# Shaping an antibody interface against a DsrH/TusB protein

The starting design is an antibody Fv set against a DsrH/TusB family sulfur metabolism protein from Gammaproteobacteria.

Target: MILFNLINPAADLTELAQLCTPADTVLLRQDAVYLVLQPSLPFTCRVLALSSDLAWRNLAKPAHIQLINTQEWVQLTAAANKSILWR

Starting design: VH: EVQLLESGPGLVKPSQTLSLTCTVSGGSISSPNLVWSWIRQHPGKGLEWIGYITASGITNYNPSLKSRVAMSVDTSKNQFSLTLSSVTAADTAVYYCARLPGNPWEDDIWGQGTLVTVSS VL: DIQMTQSPSSLSASVGDRVTIACRASQSVAFFLNWYQQKPGKAPKLLIYAASNLQSGVPSRFSGSGSGTDFTLTISSVRPEDFATYFCQQDFSMPLTFGQGTKVDIK

Co-folded model of the target and the binder:
Amino acid sequence: MILFNLINPAADLTELAQLCTPADTVLLRQDAVYLVLQPSLPFTCRVLALSSDLAWRNLAKPAHIQLINTQEWVQLTAAANKSILWR
Amino acid sequence: EVQLLESGPGLVKPSQTLSLTCTVSGGSISSPNLVWSWIRQHPGKGLEWIGYITASGITNYNPSLKSRVAMSVDTSKNQFSLTLSSVTAADTAVYYCARLPGNPWEDDIWGQGTLVTVSS
Amino acid sequence: DIQMTQSPSSLSASVGDRVTIACRASQSVAFFLNWYQQKPGKAPKLLIYAASNLQSGVPSRFSGSGSGTDFTLTISSVRPEDFATYFCQQDFSMPLTFGQGTKVDIK
Repeated sequence: MILFNLINPAADLTELAQLCTPADTVLLRQDAVYLVLQPSLPFTCRVLALSSDLAWRNLAKPAHIQLINTQEWVQLTAAANKSILWR
Repeated sequence: EVQLLESGPGLVKPSQTLSLTCTVSGGSISSPNLVWSWIRQHPGKGLEWIGYITASGITNYNPSLKSRVAMSVDTSKNQFSLTLSSVTAADTAVYYCARLPGNPWEDDIWGQGTLVTVSS
Repeated sequence: DIQMTQSPSSLSASVGDRVTIACRASQSVAFFLNWYQQKPGKAPKLLIYAASNLQSGVPSRFSGSGSGTDFTLTISSVRPEDFATYFCQQDFSMPLTFGQGTKVDIK
């Protein structure tokens, strides 16, 4: 499992969607948490968002994207084969 | 409210192909990031994930069954289907169609299940 | 494939008892562990997702804990409607795999 940390909402999601597989995970962090407002995202992999980054930005809990806390983020990073920062 | 219902023959002869259809009602199968799954439960045993299909036709199959499994989707009928070729008595199980939680997050939705018996 | 092993395979409990069921993964699944309840003749029903999150409409007497390889489902005070079979399931990697089940019977 590769963990893709998406931090830029303006990033080219098409390129990321081509690289991630259903076995991988995209974690929305920082300003990329604004992507929870999209009706859908192009990923077939699991999409998660960091709850503290939503709370800081006054974003409501999304219906279709699971939130994780910092402890869960640490656990996910430790379990991943690779953790990548996607700008 | 979204509901799933399995349909197909309850009895299949050995070496033939098992064919099942899941009808989705109260919602659309065409949601772009949802996956639609098949799971089976052998008598007195646990659950085995068979695989999933997306509305665009992307599939993922359990490696244990991959050589015998095919799935398809018909968006005009709001249905998805499973075929399992070259069946034996070991394929006797209750077959469920389901929308499992996780990608994207949704409440779990399971069909009622349909028993398929492989017998001469 | 990630093998999921539950213990015990079955147990007997009286109404009001605390029930615990263990689930062990053959390798780390982080927190991607779900718990299902299945009653005879019915499809499984999700109780707990992501190790510890209670699914909407599930009574608060159900709880989940653990991470990595070791997980626990707890029923704090078992009720008559809780006599069922319980399955853990990992969704960390494909293929999705289930534990063999734990049958909870009335004592």

All structures and binding effects here are computed predictions, presumably reasonable but not measured. Numbering is sequential along each chain. Binder residues carry HC (heavy chain) or LC (light chain), and unprefixed residues belong to the target.

The heavy chain meets target loops around P22, L41, T44 and H64. The light chain covers M1, strand residues R46 and L48, and the helical surface from E72 to A79. Each variant is compared with the baseline, the best design so far.

## The CDR contacts around R46 and the target loops

In this binder, LC F32N + LC D91N sharply reduces predicted binding. In the baseline, LC F32 in CDR-L1 lies against R46, L48 and L76, while LC D91 in CDR-L3 forms a salt bridge with R46. Asparagines supply neither ring nor charge, a plausible cause, but the variant cannot be placed reliably. The baseline stands.

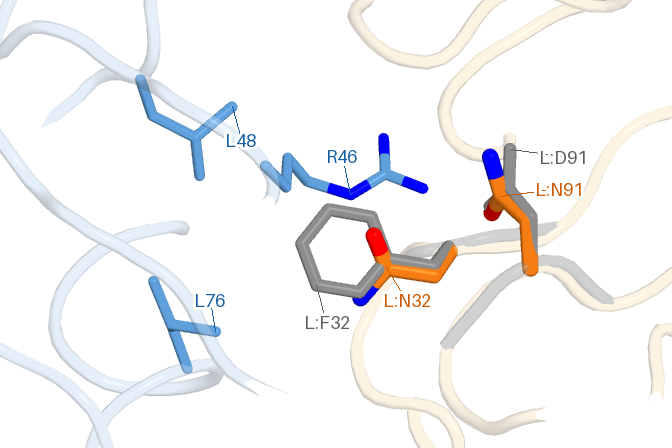
LC F32N + LC D91N overlaid on the earlier pose near R46, L48 and L76, with old side chains gray, new ones orange and target residues blue. The close-ups each come from a single predicted structure, whose polar contacts are dashed; the text counts only contacts that most of the models share.

After HC N33S + LC F32S, the binder is predicted to hold the target more loosely than the baseline does. Serine may be too short for the hydrogen bond from HC N33 in CDR-H1 to the L41 backbone, and the LC F32 ring is lost again. The pose is uncertain, and both substitutions are dropped.

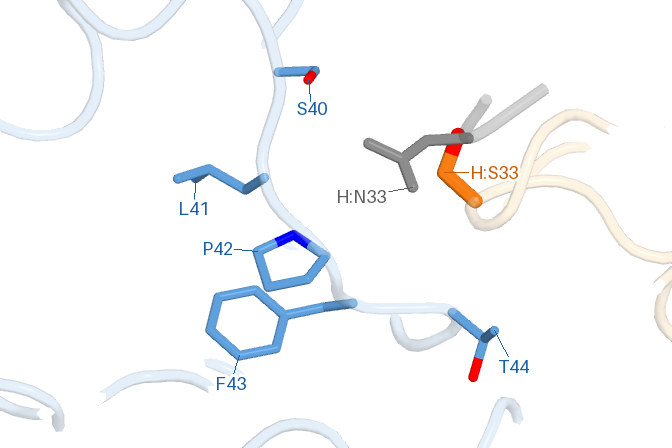
HC N33S beside target residues S40 to T44.

Following HC P32L + HC Y52R + LC F92M, the binder is expected to bind more weakly. HC P32 in CDR-H1 only grazes S40, but HC Y52 in CDR-H2 rests on P22, and LC F92 in CDR-L3 on M1 and A79. Flexible chains may cover these nonpolar spots less well than rings, though no dependable pose confirms this. None is kept.

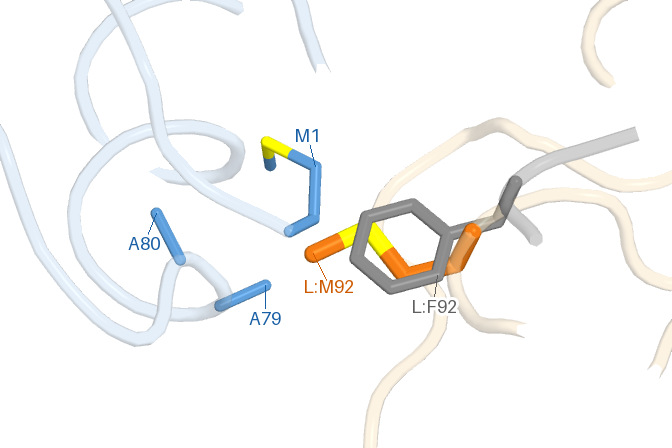
LC F92M near M1, A79 and A80.

Should HC I29V + HC N33I be adopted, the target is predicted to be held more tightly. HC I33 trades the hydrogen bond to L41 for packing against P42 and F43, nonpolar partners that plausibly suit isoleucine. HC W105 also gains contact with H64. HC position 29 has no stable contact either way but could act indirectly. This pair enters the baseline.

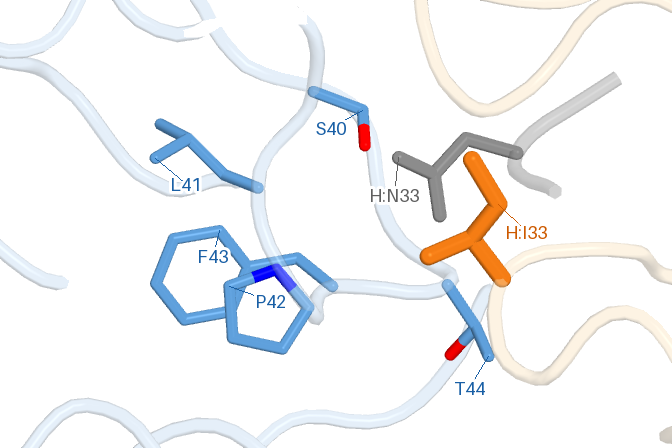
HC N33I beside the target loop containing L41, P42 and F43.

For HC W105N + LC F32E, the computed verdict is a severely impaired binder. HC W105 in CDR-H3 currently lies against S40, L41, V47, H64 and I65, and LC F32 against R46 and L76. Smaller polar residues probably forfeit that packing, even though glutamate could in principle pair with R46. No reliable pose emerges, and the variant is discarded.

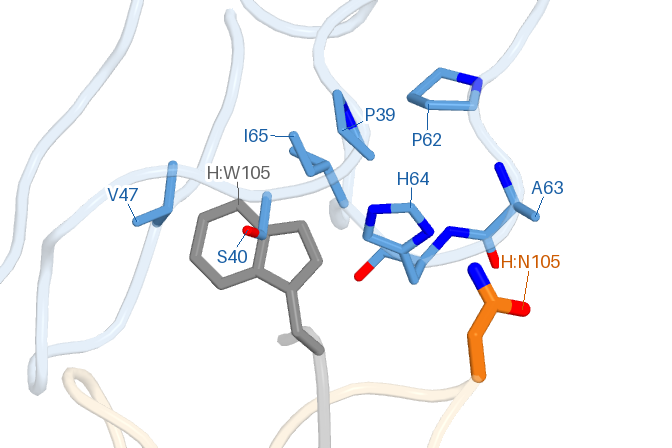
HC W105N overlaid on the earlier pose near S40, V47, H64 and I65.

With LC D91G, the binder may well bind less avidly, according to the prediction. Glycine keeps the backbone hydrogen bond to R46 but loses the salt bridge. This lone substitution suggests that the carboxylate matters, although added flexibility could contribute. LC D91 stays.

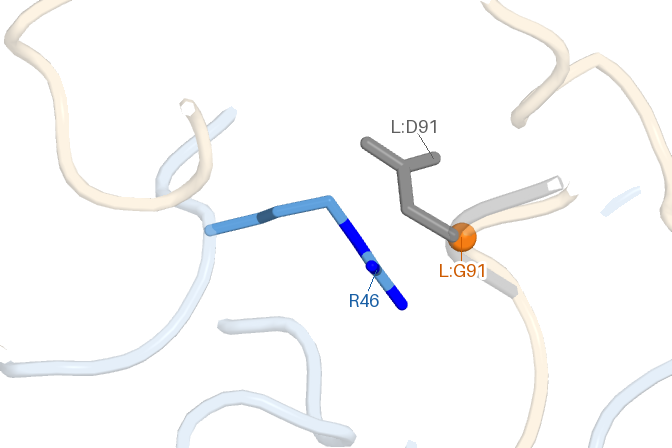
LC D91G beside R46.

## CDR-H3 and the surrounding loops

In this binder, HC N60D + HC N103Q + HC P104N boosts predicted binding. HC position 60 in CDR-H2 makes no lasting contact before or after. In CDR-H3, HC Q103 skims T44 to R46 much as asparagine does, while HC N104 gives up proline's packing on V47 and I65 and merely brushes V47. The contacts do not explain the gain, but all three carry forward.

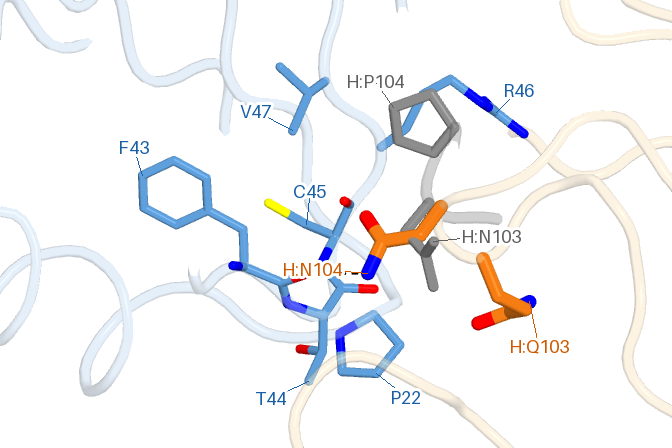
HC N103Q + HC P104N near P22 and F43 to V47, with the old binder overlaid on the new pose.

After HC P32R, the modelled grip is about as tight as the baseline's. Either residue only grazes T44, so the added charge seems to find no partner. HC N104 picks up contact with H64 without evident benefit, and the baseline is unchanged.

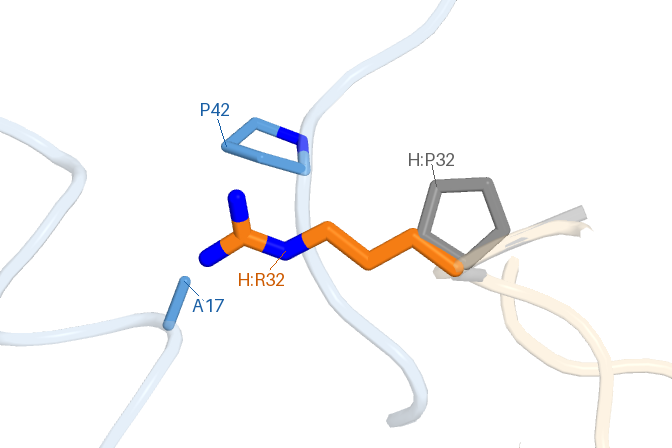
HC P32R with A17 and P42.

Following HC W105S + LC S93N, the binder is predicted to bind more strongly. By now HC W105 makes only glancing contact with H64, so little may be lost with a serine that does not engage the target. In CDR-L3, LC N93 hydrogen-bonds to the M1 backbone, where the shorter serine has no stable contact. That bond may help, though the effects are not separated. Both join the baseline.

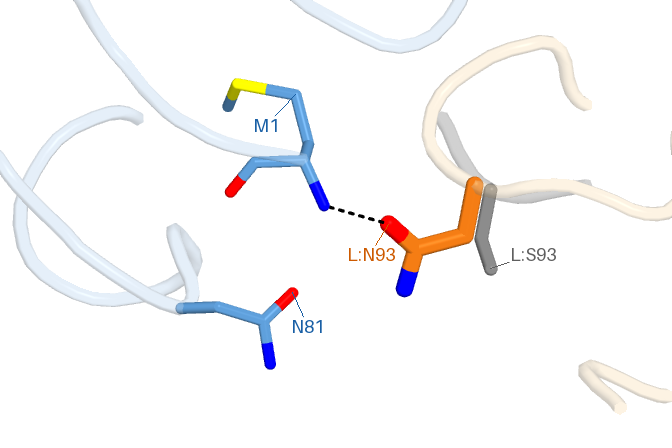
LC S93N near M1 and N81.

Should HC Q103E + LC F32N be adopted, the expected hold is far weaker. HC Q103 lightly touches P22 and T44, neither of which offers glutamate a countercharge, and LC F32 covers R46, L48 and L76. The variant has no trustworthy pose and is rejected. Ring loss at LC position 32 again accompanies a setback, though always alongside another substitution.

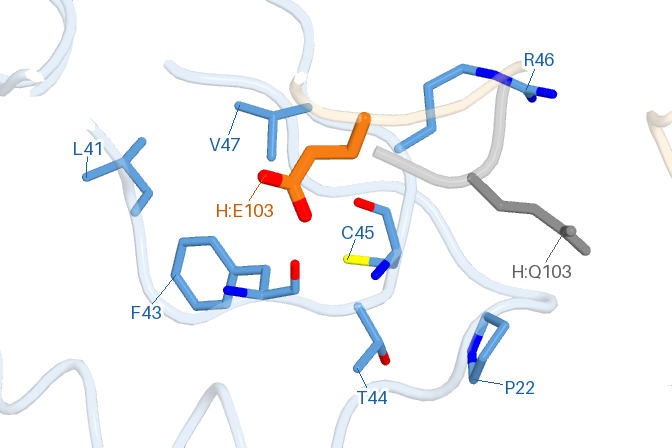
HC Q103E overlaid on the earlier pose near P22, T44, C45 and R46.

For HC P32I + HC P101L, the computed verdict is an improved binder. HC I32, like proline, just brushes T44. HC L101 in CDR-H3 makes a new nonpolar contact with P22. HC Q103 now hydrogen-bonds to the backbones of L41, F43 and C45, while HC N104 loses its bond to F43. Removing proline may let CDR-H3 settle along the target. Both substitutions are retained.

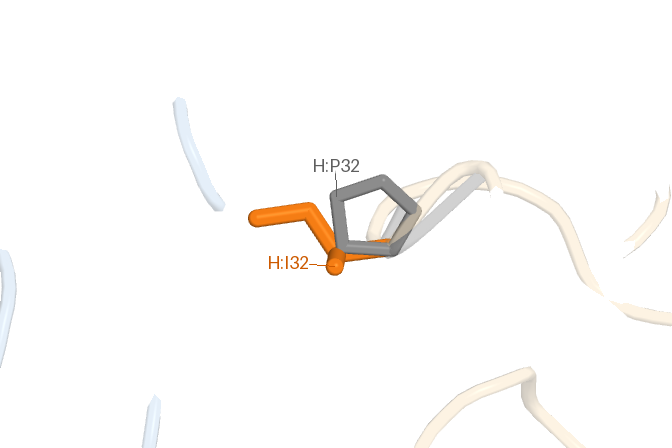
HC P32I, with no target residue near enough to draw.

## The R46 strand and its flanks

With HC G102P + HC Q103D, the binder may well bind far less avidly, the prediction indicates. HC P102 presses on C45 and R46 and bonds to R46 through its backbone, where glycine only skims the surface. However, HC D103 loses glutamine's bonds to L41, F43 and C45 and its packing on V47, and HC L101 leaves P22. Aspartate may be too short, or proline too restrictive. Neither is kept.

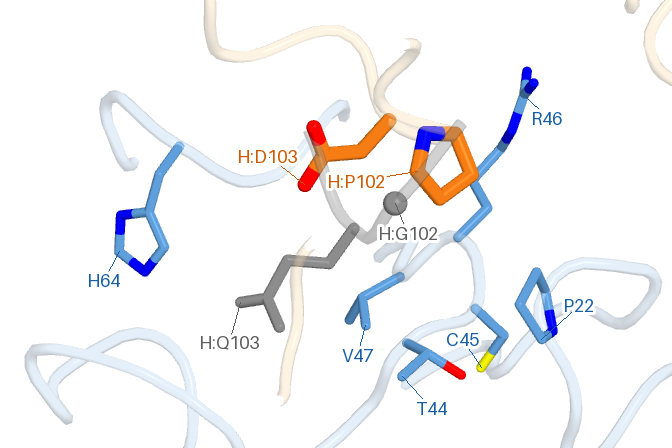
HC G102P + HC Q103D near C45, R46 and V47, with the old binder overlaid on the new pose.

In this binder, HC S105W boosts predicted binding. Where serine has no stable contact, tryptophan lies across R46, L48 and Q66, and the backbones of HC L101 and HC G102 gain hydrogen bonds to R46. This apparently outweighs the packing lost by LC F32 on R46 and L48 and by LC A30 on L76. Tryptophan returns to the baseline with different partners, suggesting that its value depends on the surrounding loop.

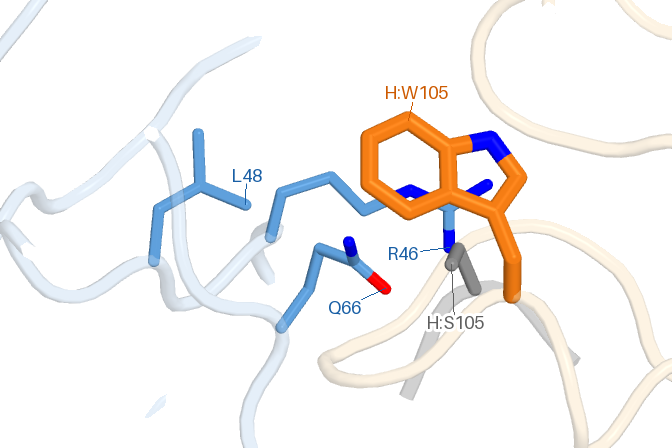
HC S105W beside R46, L48 and Q66.

After HC Y52R + HC L101Q, the modelled hold is far looser than the baseline's. HC R52 still rests on P22, but HC Q101 loses leucine's packing there and its backbone bond to R46. Bonds from HC G102 to R46 and HC Q103 to V47 also vanish. Polar residues around P22 may unseat CDR-H3, and new contacts elsewhere with L41 and R46 do not appear to compensate. The baseline stands.

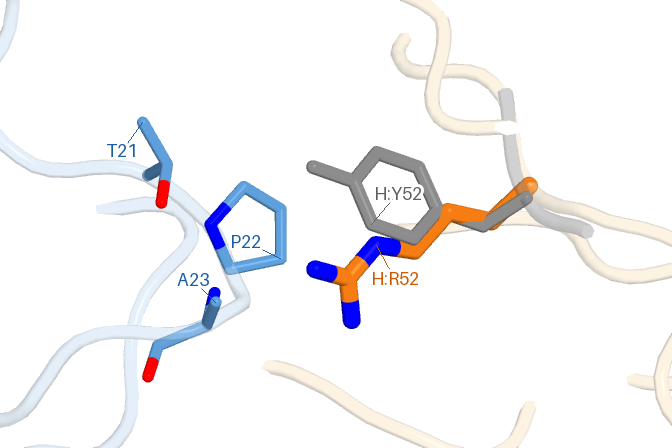
HC Y52R beside T21, P22 and A23.

Following HC I33T + LC Y49W, the binder is expected to bind about as strongly as before. Threonine, branched like isoleucine, preserves contact with P42 and F43. The larger framework ring of LC W49 settles on Q66, which tyrosine only grazes, but LC N53 loses its hydrogen bond there. LC F92 gains A80, while LC F31 loses L76 and LC F32 loses M1. These changes seem to cancel, and the pair is not adopted.

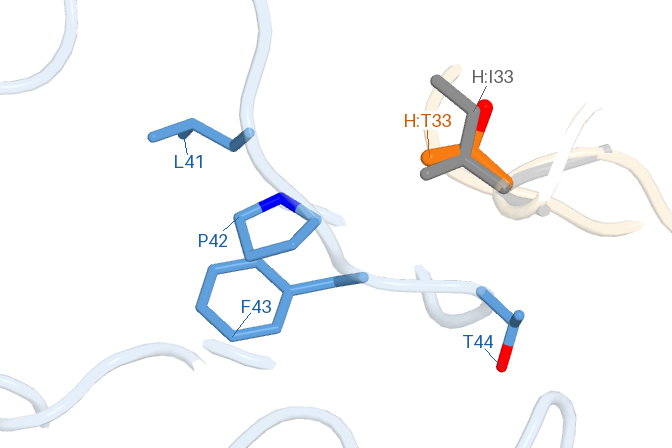
HC I33T beside target residues L41 to T44.

## The whole interface

The best design is the baseline reached with HC S105W, and it is predicted to bind far better than the start. Its net changes are HC I29V + HC P32I + HC N33I + HC N60D + HC P101L + HC N103Q + HC P104N + LC S93N.

Final design: VH: EVQLLESGPGLVKPSQTLSLTCTVSGGSVSSIILVWSWIRQHPGKGLEWIGYITASGITDYNPSLKSRVAMSVDTSKNQFSLTLSSVTAADTAVYYCARLLGQNWEDDIWGQGTLVTVSS VL: DIQMTQSPSSLSASVGDRVTIACRASQSVAFFLNWYQQKPGKAPKLLIYAASNLQSGVPSRFSGSGSGTDFTLTISSVRPEDFATYFCQQDFNMPLTFGQGTKVDIK

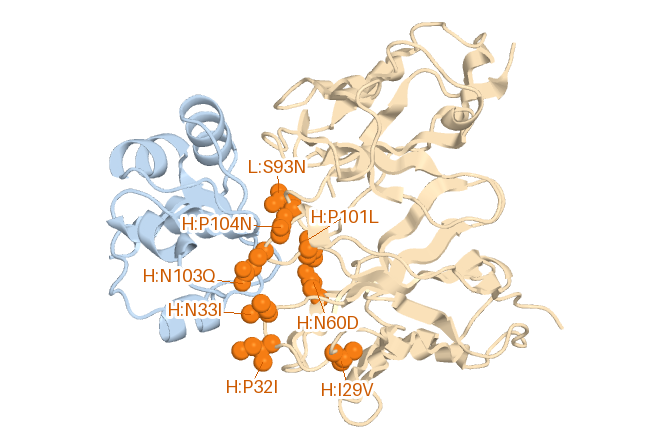
The final complex, with the target pale blue, the binder pale orange and side chains that differ from the start as orange spheres.

The predictions favor a CDR-H3 that hydrogen-bonds along the target backbone from L41 to V47. Nonpolar HC L101 covers P22 beside HC Y52, small HC G102 pairs with R46, and the long, neutral HC Q103 reaches L41 and F43. In that setting, a broad ring at HC W105 suits R46, L48 and Q66. Nearby, a branched side chain at HC position 33 fits P42 and F43.

On the light chain, they favor acidic LC D91 opposite R46, an amide at LC N93 for the M1 backbone, and aromatic LC F31, LC F32 and LC F92 over the surface formed by M1, L48, L76 and A79. They argue against removing the salt bridge and, less cleanly because the substitutions come in combinations, against polar replacements for LC F32, arginine or glutamine in place of HC Y52 or HC L101, proline at HC position 102, and acids at HC position 103.